The target was a dTDP-glucose 4,6-dehydratase from Pseudomonadota, an enzyme of nucleotide-sugar biosynthesis.

Target sequence: MILVTGGAGFIGANFVHDWLAAGDEPAVNLDKLTYAGNLGNLEGLADDARHEFVRGDIGDRALVESLLARHRPRAIVNFAAESHVDRSIHGPAEFIATNVVGTFTLLDATRAWWAQLPAPERDAFRFLHVSTDEVYGSLGPDDPAFSETTPYAPNSPYSASKAGSDHLVRAYHHTYGLPVLTTNCSNNYGPRQFPEKLIPLMIVNALAGKPLPVYGDGRNVRDWLYVGDHCTAIRTVLAGGRPGETYNVGGNAEMKNLDVVHTLCAILGELVPGRDYAAQITYVKDRPGHDRRYAIDARKIRRELAWSPAETFATGMRRTVRWYLDHARWLDAVTSGEYQKWISLNYQGA

The site comprised helical residues within A93–R111 and P157–Y176, together with the loop around P154–S156. The binder, a 91-residue minibinder, faced it with helices 3 and 4 and their connecting loop.

Starting design: HKSLSERIVEEMEEIFKDSENDEELVARLFELLKKALKEIEDDDDDDDDDEDIEVMARAFLKFLKKAANIPGAKRLAKAFLEFFKDFFKAS

Here is the predicted structure of the unmutated complex.
């Protein structure tokens, strides 16, 4: 059995769904549920006896210790990170610092428990930490893509907190021998991504006949990773990664934002005909200090673990658009107050 | 004309360089962060940098209280120092 932390978030929920679909191994899912749409991400899992949901925070040491003692997981997969929603409750520095201290709490509770395990279980145990290519910084147009040897240079308080958590994970391996694995992923897209992000925001606006805002000249570059491929990469790294190592995970889809929007418009034209979605594109003033290019070199995971993405951007985007079209109730809930009502009806007193 | 955050980082780096053992290192970092918080409290100038330093110093103190009883506290504190440095550089 595995312990998943942050498994009600975008990536974590897709991972839990895919984990239970691919095999029989149970998962315990620890999430603090700080945003209304997160619980909707677990829809369909309430009836699965292999999934146990625990509402709580990785910063609660007593809770983490009780889960480790009770379940004795063979692995932890740590997705726990701040959502953008939590920033509305606290100042950015407090929110970010609390997250780094929470990661430390999870690591140390795990280390103390892991050190007491019998040798077979201790040697088989893995702590997989999910991080981001934003820790590497930004690239000029002609710079080589980020490799696992690229020095960390985070350019935002959020990416600095991820880098801080990564430093702690690395320190626990080097200091105590805790068998850690780190993945640095590119920009995720797919089912259950909240509509404050580019792709789901554009889907919502396109279908509503609203402007599709493109910042600046639309030449900002990201690598796009379908979330289903990210989940298979995480399973691959968990199964075969070398303890202490970092593996970049990319979608092989380095694209300008304008090209992303045009691809989306073309797919929408096929799936929901009757409107010229590309005509809704609107250029808006770019914000100062935006990173112009992220690109990730994922040759290590391909070479060492035989992993590569299964989706192209076109196939992954089509799956994504179809998911949003088929899940209007989910989308309505995360864009309105319906999540609050659903929590009250289904999880009162939690 | 160094900022408060730059002065704090320089003093922390000196502590890492000069301390003989983890116990001394933790104690000196603890006292430095408490002094920094007192300096901010006594300063009536409510600027945004002071608020961020206060939050980060309190987080570092919370971390040190928990790390003090863990072997290898120097390496753990170094990891937090790198986070502290990156936060203020990125801000």
């Amino acid at each position: 059995m595995i312990l998943v932390t942050g498994g009600a978030g975008f990536i974590g929920a897709n991972f839990v769904h895919d984990w239970l679909a691919a095999g029989d191994e149970p998962a315990v899912n620890l999430d603090k549920l700080t945003y209304a749409g997160n619980l909707g991400n677990l829809e369909g899992l309430a009836d699965d006896a292999r999934h146990e949901f625990v509402r709580g925070d990785i910063g609660d040491r007593a809770l983490v210790e009780s889960l480790l003692a009770r379940h004795r997981p063979r692995a932890i997969v740590n997705f726990a990170a701040e959502s953008h929603v939590d920033r509305s409750i606290h100042g950015p520095a407090e929110f970010i610092a609390t997250n780094v201290v929470g990661t430390f709490t999870l690591l140390d509770a795990t280390r103390a428990w892991w050190a007491q395990l019998p040798a077979p279980e201790r040697d088989a145990f893995r702590f997989l930490h999910v991080s981001t290519d934003e820790v590497y910084g930004s690239l000029g147009p002609d710079d080589p893509a980020f490799s696992e040897t690229t020095p960390y240079a985070p350019n935002s308080p959020y990416s600095a907190s991820k880098a801080g958590s990564d430093h702690l994970v690395r320190a626990y391996h080097h200091t105590y021998g805790l068998p850690v694995l780190t993945t640095n992923c590119s920009n995720n897209y797919g089912p259950r991504q909240f509509p404050e992000k580019l792709i789901p925001l554009m889907i919502v606006n396109a279908l509503a006949g609203k402007p599709l805002p493109v910042y600046g000249d639309g030449r900002n570059v990201r690598d796009w990773l379908y979330v289903g491929d990210h989940c298979t990469a995480i399973r691959t790294v968990l199964a075969g990664g070398r303890p202490g190592e970092t593996y970049n995970v990319g979608g092989n889809a380095e694209m300008k934002n304008l090209d992303v929007v045009h691809t989306l418009c073309a797919i929408l034209g096929e799936l929901v005909p009757g409107r010229d979605y590309a005509a809704q594109i609107t250029y808006v003033k770019d914000r100062p200090g935006h990173d112009r290019r992220y690109a990730i070199d994922a040759r290590k995971i391909r070479r060492e673990l035989a992993w590569s993405p299964a989706e192209t951007f076109a196939t992954g985007m089509r799956r994504t658009v179809r998911w949003y079209l088929d899940h209007a109730r989910w989308l309505d809930a995360v864009t309105s107050g319906e999540y609050q009502k659903w929590i009250s009806l289904n999880y009162q007193g939690a | 004309h160094k900022s408060l955050s730059e002065r704090i980082v320089e003093e922390m780096e000196e502590i890492f360089k000069d301390s003989e053992n983890d116990e001394e290192l933790v104690a000196r970092l603890f006292e430095l962060l408490k002094k920094a918080l007192k300096e901010i409290e006594d300063d009536d100038d409510d600027d945004d940098d002071d608020e961020d330093i206060e939050v980060m110093a309190r987080a570092f103190l919370k971390f040190l209280k928990k790390a003090a009883n863990i072997p290898g506290a120097k390496r753990l504190a170094k990891a937090f120092l790198e986070f502290f440095k990156d936060f203020f550089k990125a801000s």

All structures and outcomes were computed, and none was tested experimentally. Each candidate was made from, and compared with, the best design so far, called the template. Swaps always refer to binder residues.

## Candidate 1

The swaps were K66→Y/A67→L/G72→S/F83→Y. K66 had packed against target F104, which A67 grazed, and G72 had lain just within reach of target T175 and Y176. F83 had sat among target I96, A97, V100, A160, S161 and G164.

Predicted affinity fell sharply, and no reliable pose emerged. Burying a tyrosine hydroxyl in the largely nonpolar pocket around F83 may have been costly, but no swap was isolated.

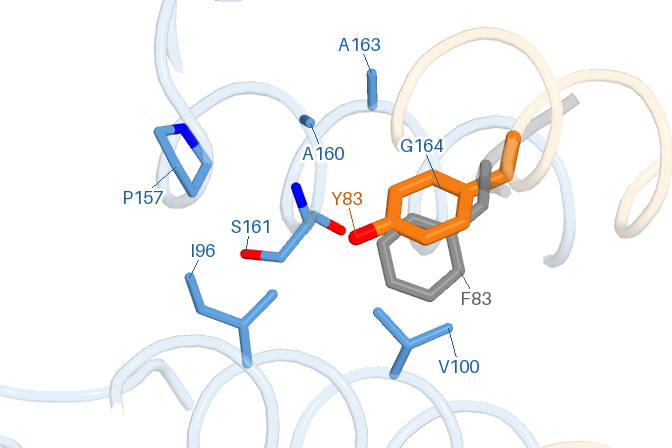
F83→Y laid onto the template's pose near target I96, V100, A160 and G164, with the old side chain gray, the new one orange and target residues blue. These views use one predicted model apiece and draw its polar contacts as dashes; the text goes by what most predictions agree on, which may be fewer bonds.

## Candidate 2

In V55→A/A59→P/R75→F/F83→Y, the pocket residue F83 was again replaced. V55 had touched target A93 and E94, and A59 had skimmed target A97 and V101. R75 had rested on target A171 and H174 and hydrogen-bonded to T175.

This candidate was predicted to bind far worse and could not be placed with confidence. Tyrosine at 83 was again a suspect, although proline could have disrupted helix 3 and phenylalanine could not supply the arginine's hydrogen bond.

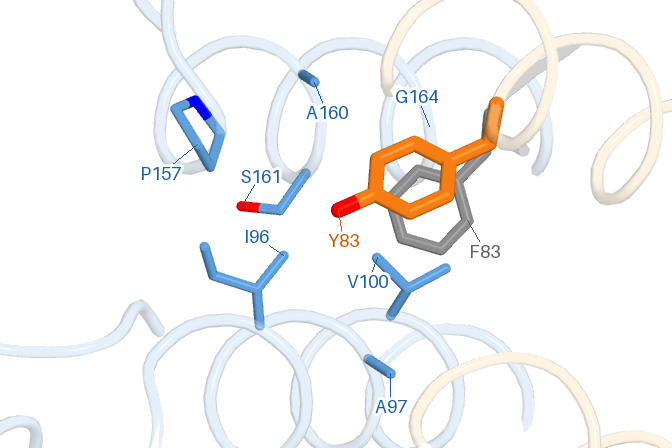
F83→Y overlaid on the template's pose, among target I96, A97, V100 and A160.

## Candidate 3

K34→R/V55→I altered a helix 2 residue with no lasting target contact and the helix 3 valine lying against target A93 and E94.

Predicted binding was improved, and this became the template. I55 kept the same partners, while R34 made no persistent contact. The larger isoleucine may have fitted more snugly, though the swaps were not tested separately.

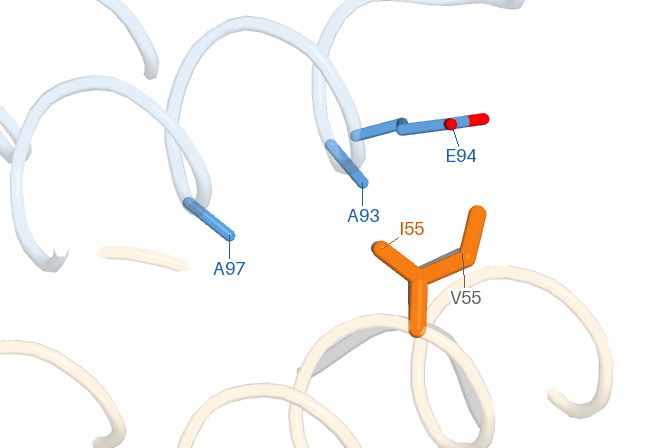
V55→I beside target A93, E94 and A97.

## Candidate 4

Next came K62→Q/F63→Y/A79→V/D86→L. In helix 3, K62 had touched target V101 and F63 target F104. In helix 4, A79 had nestled against target H167 and L168, and D86 against target P154.

The result was a much poorer predicted binder with no dependable pose. Valine may have crowded the space at 79, or a hydroxyl at 63 may have suited its nonpolar surroundings badly; the cause remained unresolved.

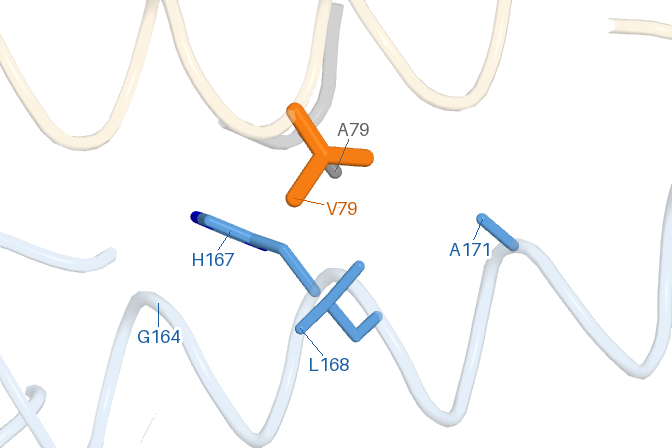
A79→V facing target G164, H167, L168 and A171.

## Candidate 5

E51→Q/N69→K changed two helix 3 residues, neither of which had consistently touched the target.

Predicted affinity rose, and both swaps were carried forward. The new side chains also stayed clear of the target. Elsewhere, binder F63 gained contact with target L168, E82 with H167 and D86 with A160, while binder I70 lost target D108. Making this very acidic binder less negative may have helped indirectly.

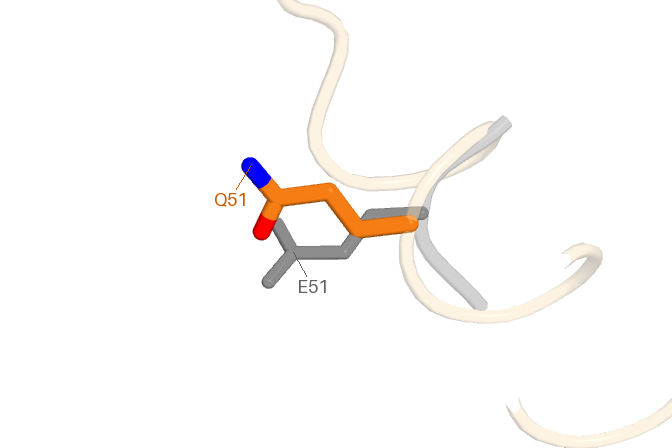
E51→Q, with no target residue near enough to be drawn.

## Candidate 6

The single swap F87→L replaced a helix 4 ring that had packed against target A93, I96 and P157.

Predicted binding was greatly reduced, and the pose became uncertain. Since leucine is also hydrophobic, this patch probably needed the size or flat shape of the ring.

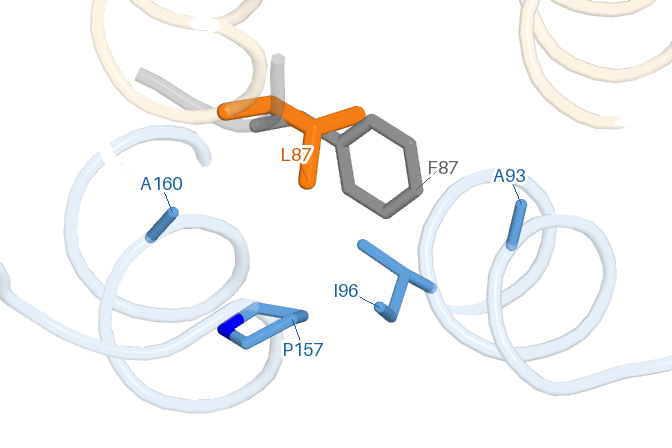
F87→L near target A93, I96, P157 and A160.

## Candidate 7

I70→L changed a residue in the connecting loop that had lain against target F104 and Y176.

The candidate was predicted to bind better and became the template. L70 kept F104 and touched target D108 in place of Y176, against which binder P71 now packed. Leucine has the same size as isoleucine but branches farther from the backbone, which may have let the loop settle more closely.

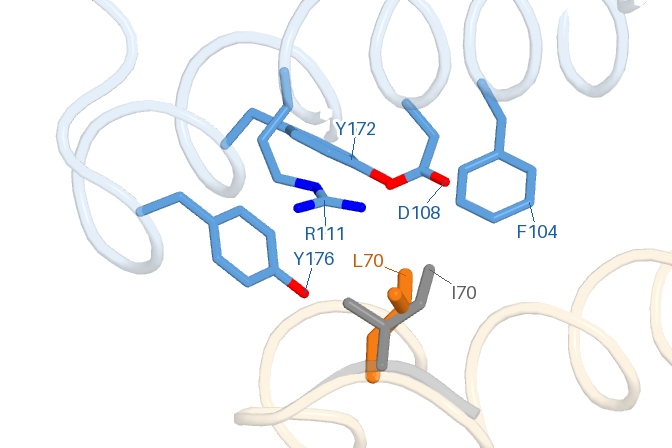
I70→L among target F104, D108, R111, Y172 and Y176.

## Candidate 8

P71→L/A90→M involved the loop proline, which had packed on target Y176 and hydrogen-bonded to it through the backbone, and a helix 4 alanine touching target N155 and S156.

Predicted affinity dropped steeply, leaving no trustworthy pose. Losing proline may have loosened the loop, or methionine may have been too long to fit against the target.

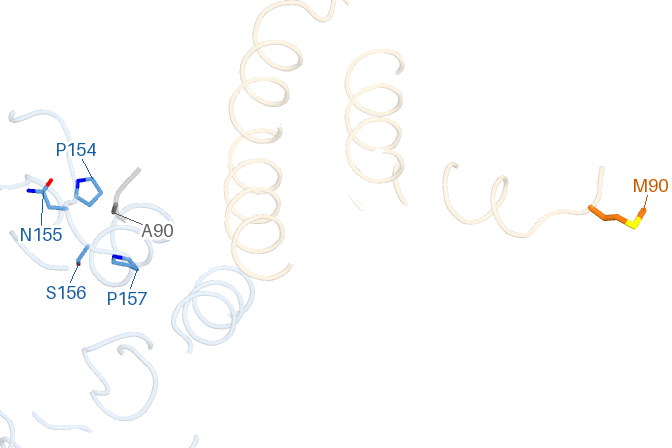
A90→M laid onto the template's pose, beside target P154, N155, S156 and P157.

## Candidate 9

A59→K/R75→E placed opposite charges at the interface. A59 had only brushed target A97 and V101, whereas R75 had packed on target A171 and H174 and hydrogen-bonded to T175.

This was a poorer predicted binder. K59 formed a salt bridge with target E94, touched A97 and hydrogen-bonded to T98, but E75 barely reached target A171 and T175. The lost arginine contacts plausibly mattered, though lysine could also have carried a cost.

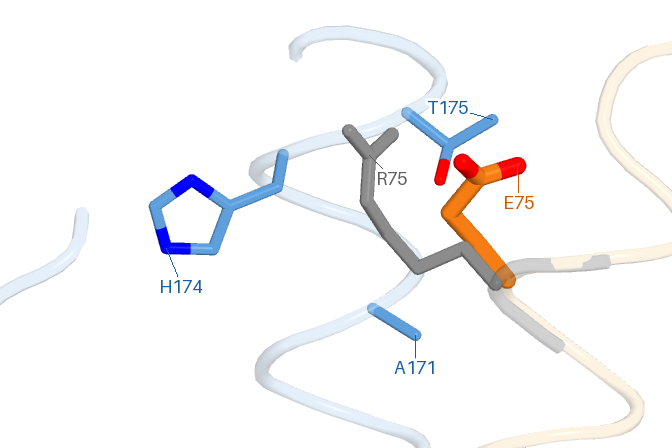
R75→E next to target A171, H174 and T175.

## Candidate 10

A59→R changed only the alanine at the edge of target A97 and V101.

Predicted binding was reduced, even though R59 packed on target A97 and hydrogen-bonded to T98. The contacts did not explain the loss. Confining a long, charged side chain here may have cost more than it returned, which would also fit the lysine result.

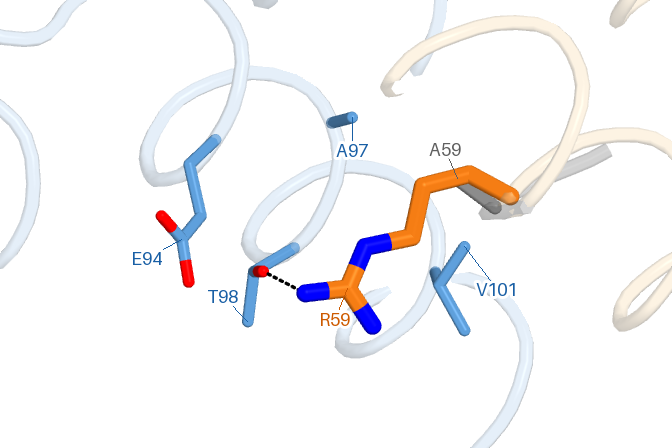
A59→R near target E94, A97, T98 and V101.

## Candidate 11

A59→M/P71→Y replaced the same lightly touching alanine and the proline held against target Y176.

The pair was predicted to bind much worse, and no convincing pose was found. Extra bulk at 59 and a less rigid loop were both plausible causes, consistent with earlier swaps at these positions.

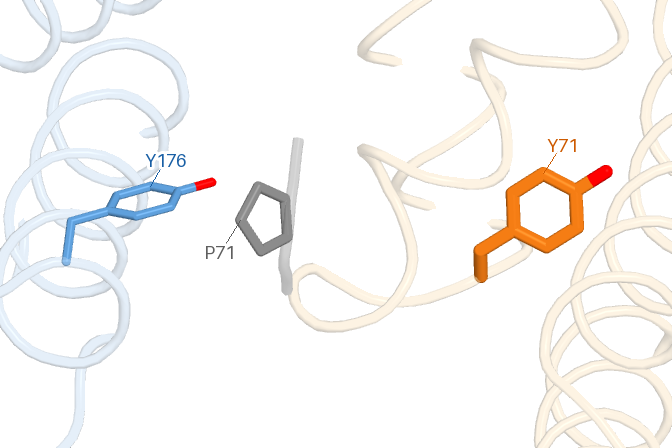
P71→Y overlaid on the template's pose, beside target Y176.

## Candidate 12

L70→F/P71→L altered adjacent loop residues. L70 had contacted target F104 and D108, and P71 had held target Y176 through packing and a backbone hydrogen bond.

Predicted affinity fell heavily, with the binder's placement unresolved. Every candidate lacking P71 had fared this way, suggesting that proline shaped the loop, but each carried a second swap. Here the ring at 70 may have been too bulky.

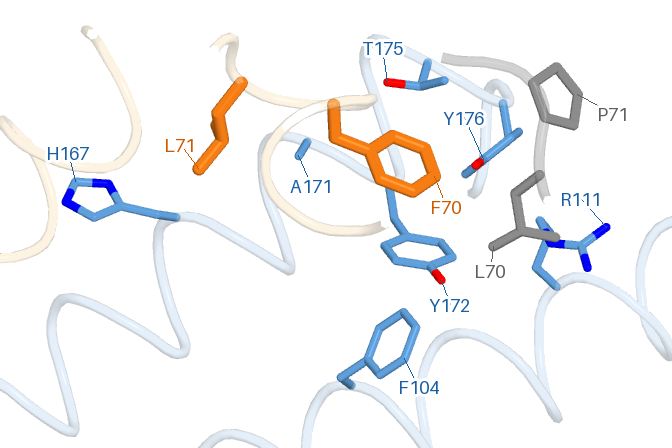
L70→F/P71→L laid onto the template's pose, near target F104, R111, Y172 and Y176.

## Candidate 13

The swaps were E20→K/E39→A/E82→Q/D86→E. E20, in a loop, and E39, in helix 2, had made no stable target contact. In helix 4, E82 had touched target H167, and D86 target P154.

Predicted binding was improved, and all the swaps were kept. Q82 stayed on H167, while E86 retained P154 and also packed against and hydrogen-bonded to H167. K20 and A39 remained off the interface, and binder F83 lost contact with target A97 and S161. Glutamate's longer reach or the reduced negative charge could have accounted for the gain.

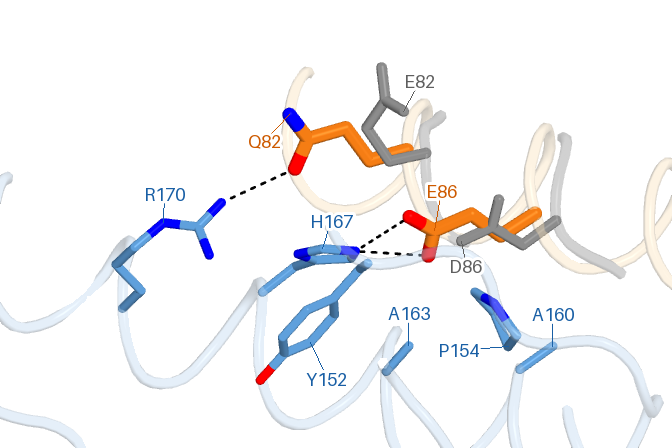
D86→E/E82→Q near target Y152, P154, H167 and R170.

## What the predictions favored

Candidate 13 was the best design overall, with a confidently modelled interface and far better predicted binding than the start. It carried E20→K/K34→R/E39→A/E51→Q/V55→I/N69→K/I70→L/E82→Q/D86→E.

Final design: HKSLSERIVEEMEEIFKDSKNDEELVARLFELLRKALKAIEDDDDDDDDDQDIEIMARAFLKFLKKAAKLPGAKRLAKAFLQFFKEFFKAS

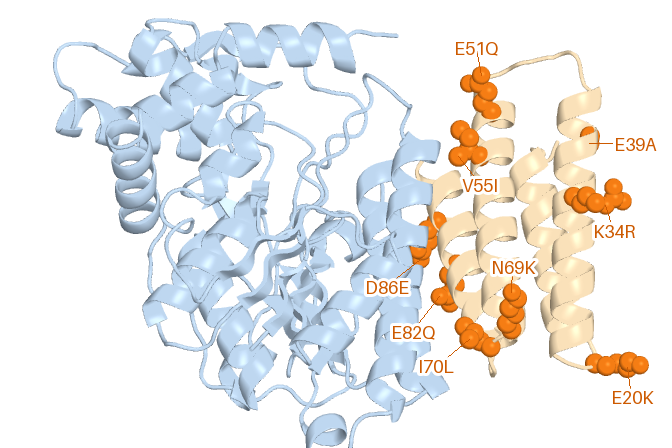
The final complex, with the target pale blue, the binder pale orange and side chains that differ from the start as orange spheres.

The predictions favored a hydrophobic core of binder F83 against target I96, V100, A160 and G164, and F87 against target A93, I96 and P157. Binder F63, L70 and L76 extended it across target F104, L168, Y172 and Y176. At the edges, the favored design had isoleucine at 55, proline at 71 on target Y176, arginine at 75 hydrogen-bonding to target H174 and T175, and glutamate at 86 reaching target H167.

Single swaps gave the clearest guidance: leucine over isoleucine at 70, phenylalanine over leucine at 87, and alanine over arginine at 59, despite arginine's extra hydrogen bond. On weaker evidence from combined swaps, the predictions favored less negative charge away from the interface and argued against tyrosine at 63 or 83, enlarging the alanines at 79 or 90, and replacing P71 or R75.